Notes on minibinder variants against NusB

A phenylalanine sits at the very end of a helix in the target, where the chain passes into a glycine-serine loop. The site runs from this corner across a tyrosine on another helix. The target is the transcription antitermination protein NusB from Chloroflexota, and the binder is a helical minibinder of 69 residues. All structures and binding outcomes here come from a model, and none has been measured.

Target sequence: MRRKARRVILQALYESDVAGHPVEECLGHVLEDTDLDQENVAFVTRMSKEVASAQRALDETIQRFAPSWPVAQLPSLDRNILRLAIHELTSAKETPPKVAINEAVVLAKLFGSEGSPRFVNGVLGSVMTALEEQKGEANPFPRQEVDGADSPTTRPKPRGRAPRGRTR

Starting design: MSELDAYVRAVVKAMQEVPPSRSNPRALLEFYEVLVEDYGISPEDAIKIAEQMQGPPVREKLEKALEEQ

Predicted structure:
């Protein structure tokens, strides 16, 4: 199970974010006394580097789905939990989406404020809704027309903001 | 290296030892105590670090936990 590995990823991202050092250097620090096996050390290393490399785009996604506060003013643990989880949902995709969201909420419960789990869950739910809407728009015709009328073609939602809490 | 670097590394070590769980004021107090007692961070700086990590209000939570101990 990669729960322990995600804690180590968060620690590396936190150090890099707050101290301003390359994530590769921070990885050396957080892995120094680790009891993770080689497979999980590789997972930590790869994910931390990928998230750091994509930080600007990840922050734009956070800002889009959490518009009330500048990303730089978010608590640093909330920001980095969201960076990791959004990366898993949009790019890495080796983790099932429900697992990635649940693990982000677990991190928020361990390290965040009283409001962090709800905040993290809400942002990630909005990201997932947007991703699901893009899939439906990008991919409805070839399979659905071949298979006939079996596809659920509920009314297309308008593009734009689809706040998660308003959907029925 | 820098004082900020030393503080951030101490915070990461403390996170490994005692996650500052928000649902348990004792865990936040233990995290604070590790920063102050084991890593020599001033009480005021430890509060600032926790607030930057989790967002306020950390001082109020710590004061409540101290009163209940």

In the starting design, binder helix 1 lies against target Q11, Y14, E15 and A19. The loop after it, binder P19 to R22, follows the target from K109 to E114, a stretch that includes the phenylalanine, F111. From helix 3, binder Q52, M53 and Q54 reach target Y14, S76, L77 and F111 to S113. Each trial is built on, and compared with, the best variant so far, called the working design.

Trial 1 makes the mutation R22G in the binder loop, where the arginine lies along target G112, S113 and E114 and hydrogen-bonds to the S113 backbone. Predicted affinity rises sharply, and the variant becomes the working design. G22 trades those contacts for a backbone-to-backbone hydrogen bond with target G112. Glycine has no side chain and allows unusual backbone angles, which probably helps the two loops fit closely.

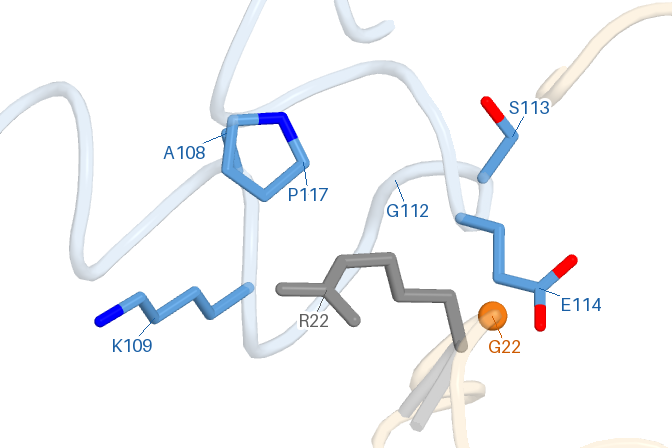
R22G beside target A108, K109, G112, S113, E114 and P117, with the old side chain in gray, the new residue in orange and target residues in blue. Here and below, any dashes link polar atoms that lie close in one sampled model; the text goes by what most predictions agree on, which may be fewer bonds.

Trial 2 is E3K, near the start of helix 1, where the glutamate has no lasting contact with the target. The variant ranks higher, and K3 is carried forward. The lysine does not engage the target either, so the contacts do not explain the gain.

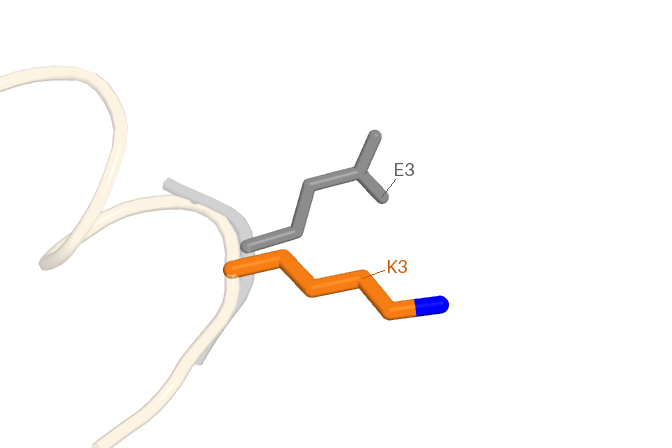
E3K, with no target residue close enough to draw.

Trial 3 combines P19E, I41M and M53Q. Binder P19 rests on target L110 and F111, and I41 lies in a loop off the interface. Binder M53 sits against target Y14 and L77, with a backbone hydrogen bond to the latter. The combination ranks far worse and is set aside. The model cannot place this binder with confidence, so there are no new contacts to read. Putting polar groups into two hydrophobic contacts is a plausible cause, though this trial cannot divide the blame.

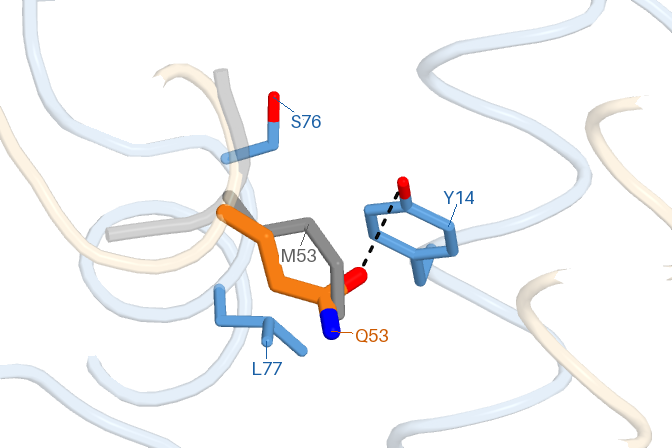
M53Q with target Y14, S76 and L77.

Trial 4 tests V11A, shortening a helix 1 valine that leans on target Y14. Predicted affinity is about unchanged, and the working design stays as it is. The alanine still reaches Y14, and binder Q52 picks up a contact with target V18. A methyl group seems to be enough at this position.

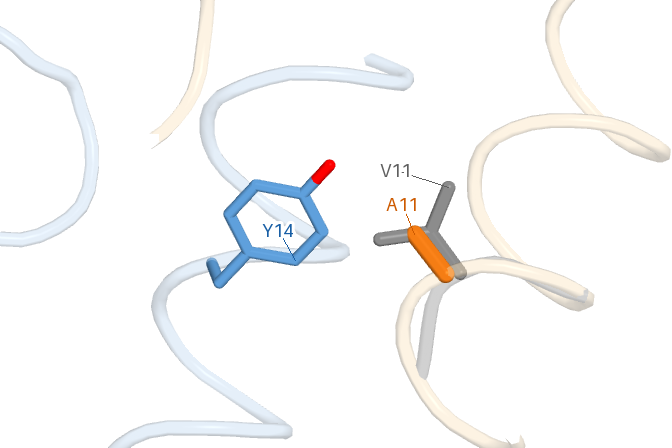
V11A next to target Y14.

Trial 5 is Q54Y in helix 3. The glutamine hydrogen-bonds to the backbone of target F111 and G112 and lies against G112 and S113. Predicted affinity falls steeply, so Q54 stays. The tyrosine rests on target L77 and F111 without those hydrogen bonds. Elsewhere, binder K13 loses its salt bridge to target D33, binder P19 its contact with target L110, and binder S21 its hydrogen bond to the target K109 backbone. The ring appears to be a poor substitute for an amide that can pair with exposed backbone.

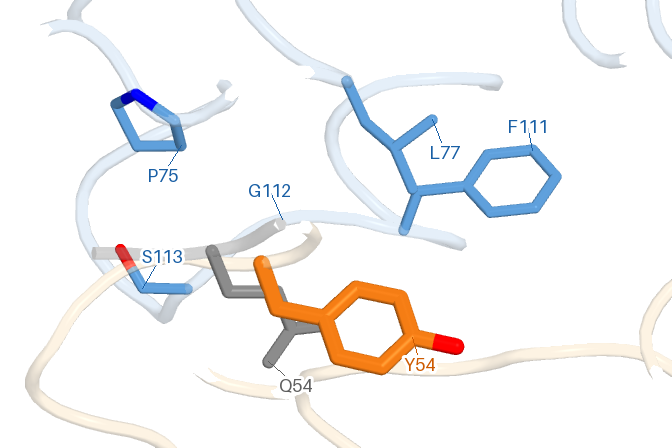
Q54Y among target P75, L77, F111, G112 and S113.

Trial 6, P19D, replaces the loop proline that covers target L110 and F111. By the model, this variant is far less likely to bind, and it is dropped. The aspartate forms a salt bridge with target R7. Meanwhile binder S21 comes away from target L110, binder Q54 from target S113, and binder K61 from its salt bridge with target E114. The new charge pair apparently cannot repay the loss of proline's nonpolar contact and rigidity.

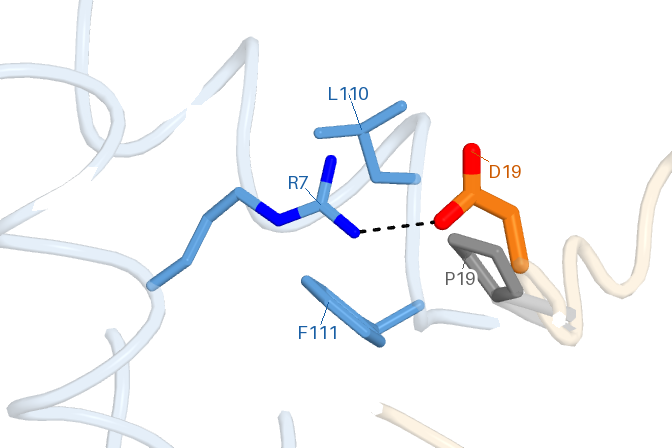
P19D with target R7, L110 and F111.

Trial 7 brings together V11A, A50L and A65L. Binder V11 touches target Y14, while A50 in helix 3 and A65 in helix 4 have no steady partner on the target. The variant outperforms the working design in silico, and all three mutations are carried forward. A11 keeps the Y14 contact, and neither leucine settles on the target. V11A alone makes little difference, so the leucines may help, perhaps by firming up the binder's fold, but neither is tested separately.

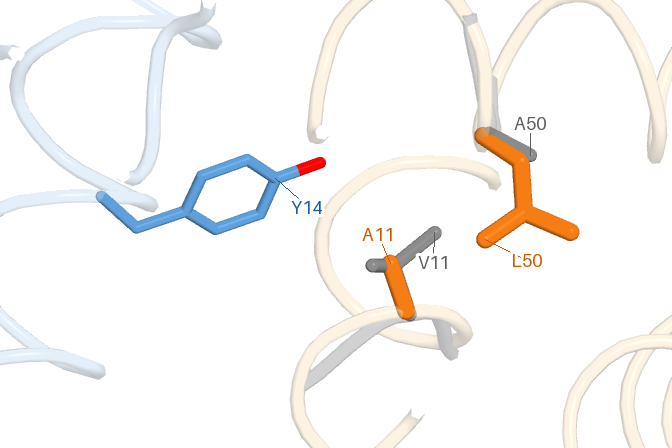
V11A and A50L, with target Y14.

Trial 8 makes P19E by itself, again replacing the proline over target L110 and F111. It ranks far lower, and the working design keeps proline. The glutamate only grazes L110, although binder M15 gains a contact with target L10. As with aspartate, a charged and more flexible residue seems ill suited to this nonpolar patch.

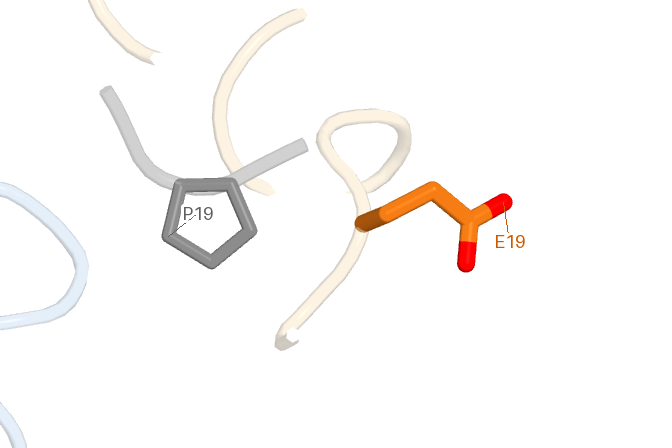
P19E, with the old binder laid onto the new pose and no target residue near enough to draw.

Trial 9 is Q16E in helix 1, where the glutamine lies against target Q11 and hydrogen-bonds to it. The ranking hardly moves, and the mutation is not taken up. The glutamate makes only glancing contact with target Q11 and V30, which suggests that the original hydrogen bond contributes little.

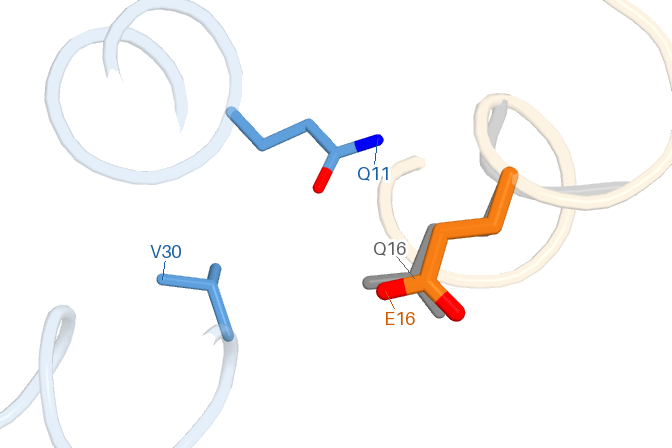
Q16E near target Q11 and V30.

Trial 10 tests Q52T in helix 3. The glutamine touches target V18 and hydrogen-bonds to target S76 through both side chain and backbone. Predicted affinity holds about level, and Q52 remains. Threonine gives up the side-chain bond but preserves the V18 contact and the backbone bonds, so these are probably the more useful part of the position.

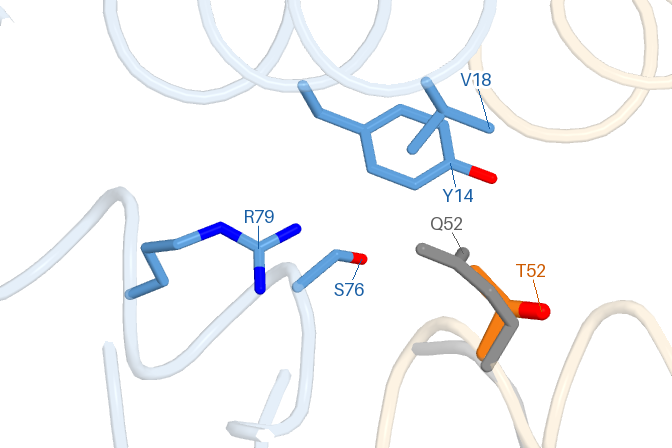
Q52T with target Y14, V18, S76 and R79.

Trial 11 makes D5Y early in helix 1, where the aspartate sits against target H21 and hydrogen-bonds to it. The model finds the variant about as likely to bind as the working design, which keeps D5. The tyrosine lies on target A19 and H21, and binder R9 gains a salt bridge with target E15. These gains may roughly offset the lost hydrogen bond.

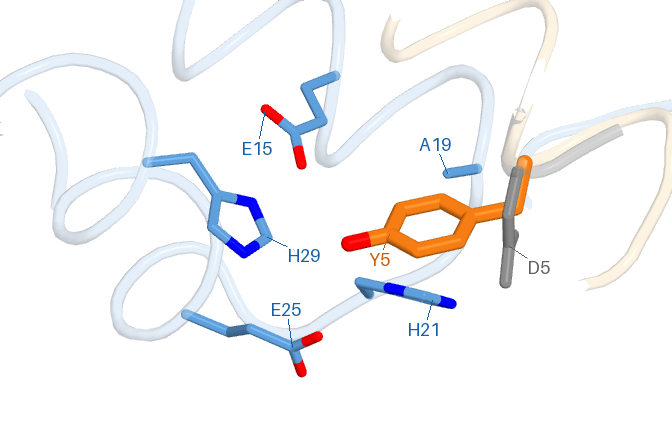
D5Y with target E15, A19, H21, E25 and H29, the old binder laid onto the new pose.

Trial 12 combines M15W, Q16V and M53L. In helix 1, M15 touches target Y14 and F111, and Q16 hydrogen-bonds to target Q11. In helix 3, M53 rests on target Y14 and L77 and pairs its backbone with those of S76 and L77. The variant underperforms by a wide margin in silico and is discarded. The binder shifts on the target, with the tryptophan spread over target L10, Q11, Y14, L77 and F111. The valine scarcely reaches Q11, and the leucine keeps the contacts of M53 except the backbone bond to S76. The bulky tryptophan may wedge the binder out of position, but no single mutation is isolated.

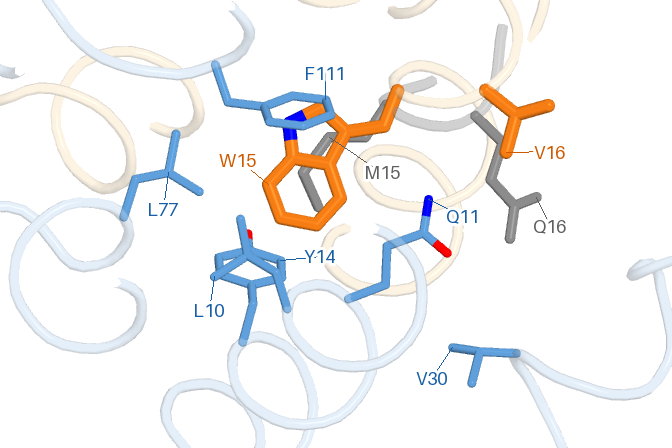
M15W and Q16V among target L10, Q11, Y14, V30, L77 and F111.

Trial 13 is P20L, at the second loop proline, which sits on target F111. Predicted affinity falls, and P20 is retained. In a shifted pose, the leucine still touches F111 and adds a backbone hydrogen bond with target L110. Binder M15 gains target L10 and L77, and binder R9 pairs with target E15. However, binder P19 leaves both L110 and F111, and binder S21 no longer rests on L110. Proline at position 20 probably shapes the loop so that its neighbors meet the target.

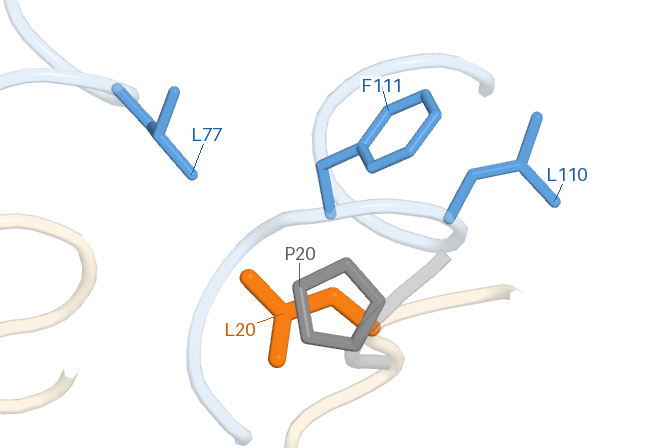
P20L beside target L77, L110 and F111.

Trial 14 joins V12A, Q16E and A27N. Binder V12 fits against target Q11 and Y14, binder Q16 bonds to that same Q11, and A27 in helix 2 has no steady target contact. This set ranks far worse and is not kept. The pose moves, leaving A12 on Y14 with a backbone hydrogen bond to Q11, E16 just brushing target R7 and Q11, and N27 off the interface. Binder R9 gains salt bridges to target E15 and E25, while binder Q54 loses touch with target S113. Since Q16E alone is about neutral, the lost bulk of V12 is a reasonable suspect, though A27N or the combination could be responsible.

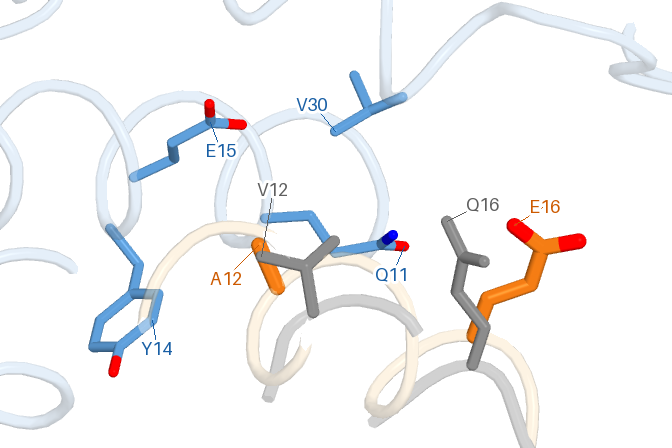
V12A and Q16E with target Q11, Y14, E15 and V30.

Trial 15 tests P19I, putting a branched hydrophobic residue where proline meets target L110 and F111. Predicted affinity falls a long way, and the working design is unchanged. The binder repositions, and the isoleucine finds no lasting contact. Together with the aspartate and glutamate variants, this suggests that nonpolar character is not enough, and that the position depends on proline's ring and constrained backbone.

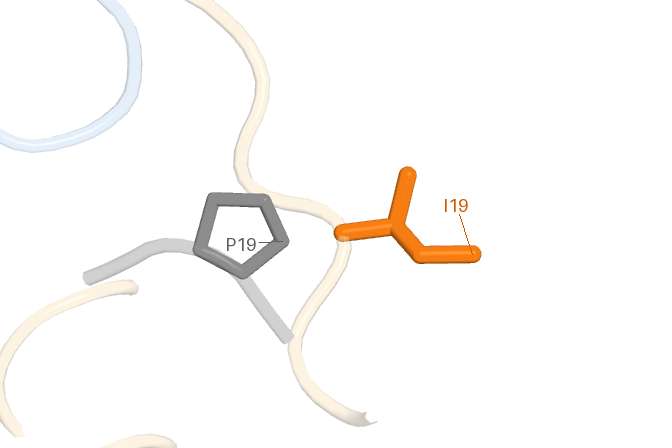
P19I, with the old binder overlaid on the new pose and no target residue within drawing range.

Trial 16 is Q54R, replacing the glutamine that bonds to the backbone of target F111 and G112. The variant ranks lower and is left behind. The arginine still lies against target G112 and S113, and binder M15 gains target L10 and L77, but the hydrogen bonds from position 54 are gone. Tyrosine loses the same bonds, which points to the reach and geometry of the glutamine amide as the useful feature.

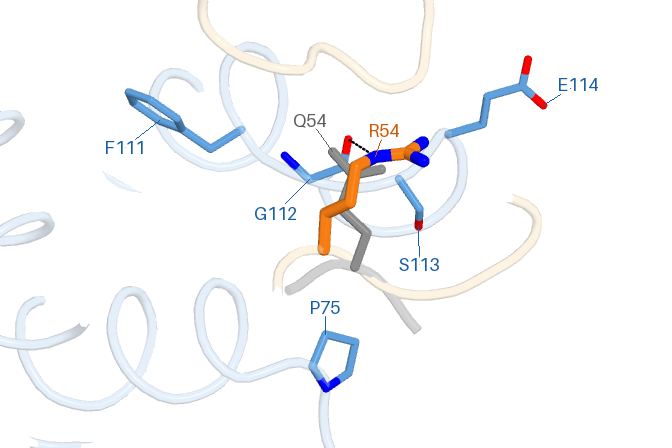
Q54R with target P75, F111, G112, S113 and E114.

Trial 17 makes P20Y at the proline that rests on target F111. The result is far less likely to bind, by the model, and proline stays. The pose changes and the tyrosine lands on target L110. Binder P19 and S21 no longer rest on L110, and S21 loses its hydrogen bond to the target K109 backbone, while binder M15 gains target L10 and L77. As with leucine, replacing this proline seems to unseat the rest of the loop.

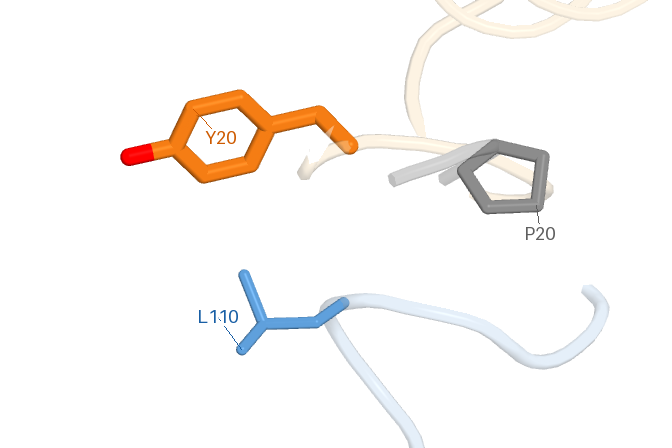
P20Y near target L110, with the old binder laid onto the new pose.

The best design overall is the one from trial 7, carrying E3K, V11A, R22G, A50L and A65L. It ranks far higher than the starting design, and the model is confident of its interface.

Final design: MSKLDAYVRAAVKAMQEVPPSGSNPRALLEFYEVLVEDYGISPEDAIKILEQMQGPPVREKLEKLLEEQ

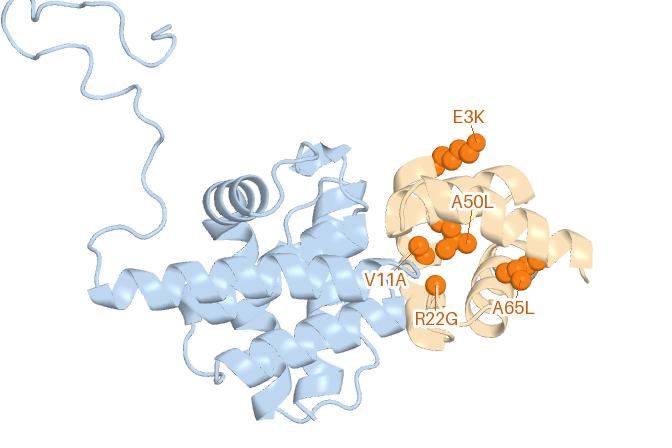
The whole final complex, with the target in pale blue, the binder in pale orange and the side chains that differ from the start as orange spheres.

Against this target, the predictions favor a binder loop that closely follows target K109 to G112. That means prolines at binder 19 and 20 over the L110 and F111 patch, and glycine at 22 for a backbone bond to G112. Binder S21, which is never varied, adds hydrogen bonds to the same stretch. At binder 54, the predictions prefer glutamine, which bonds to the backbone of target F111 and G112, over tyrosine or arginine.

Around target Y14, the favored design keeps moderately sized nonpolar side chains at binder V8, V12, M15 and M53. The evidence is looser here, since V8 is untested and the others change only in combinations. Binder positions 5, 11, 16 and 52 each accept the single mutation tried with little change in predicted affinity. Off the interface, the model favors K3, and L50 with L65 in the company of A11. The changes it most clearly disfavors are replacing either loop proline, leaving arginine at 22, and giving up the hydrogen bonds of Q54, even when new contacts appear in exchange.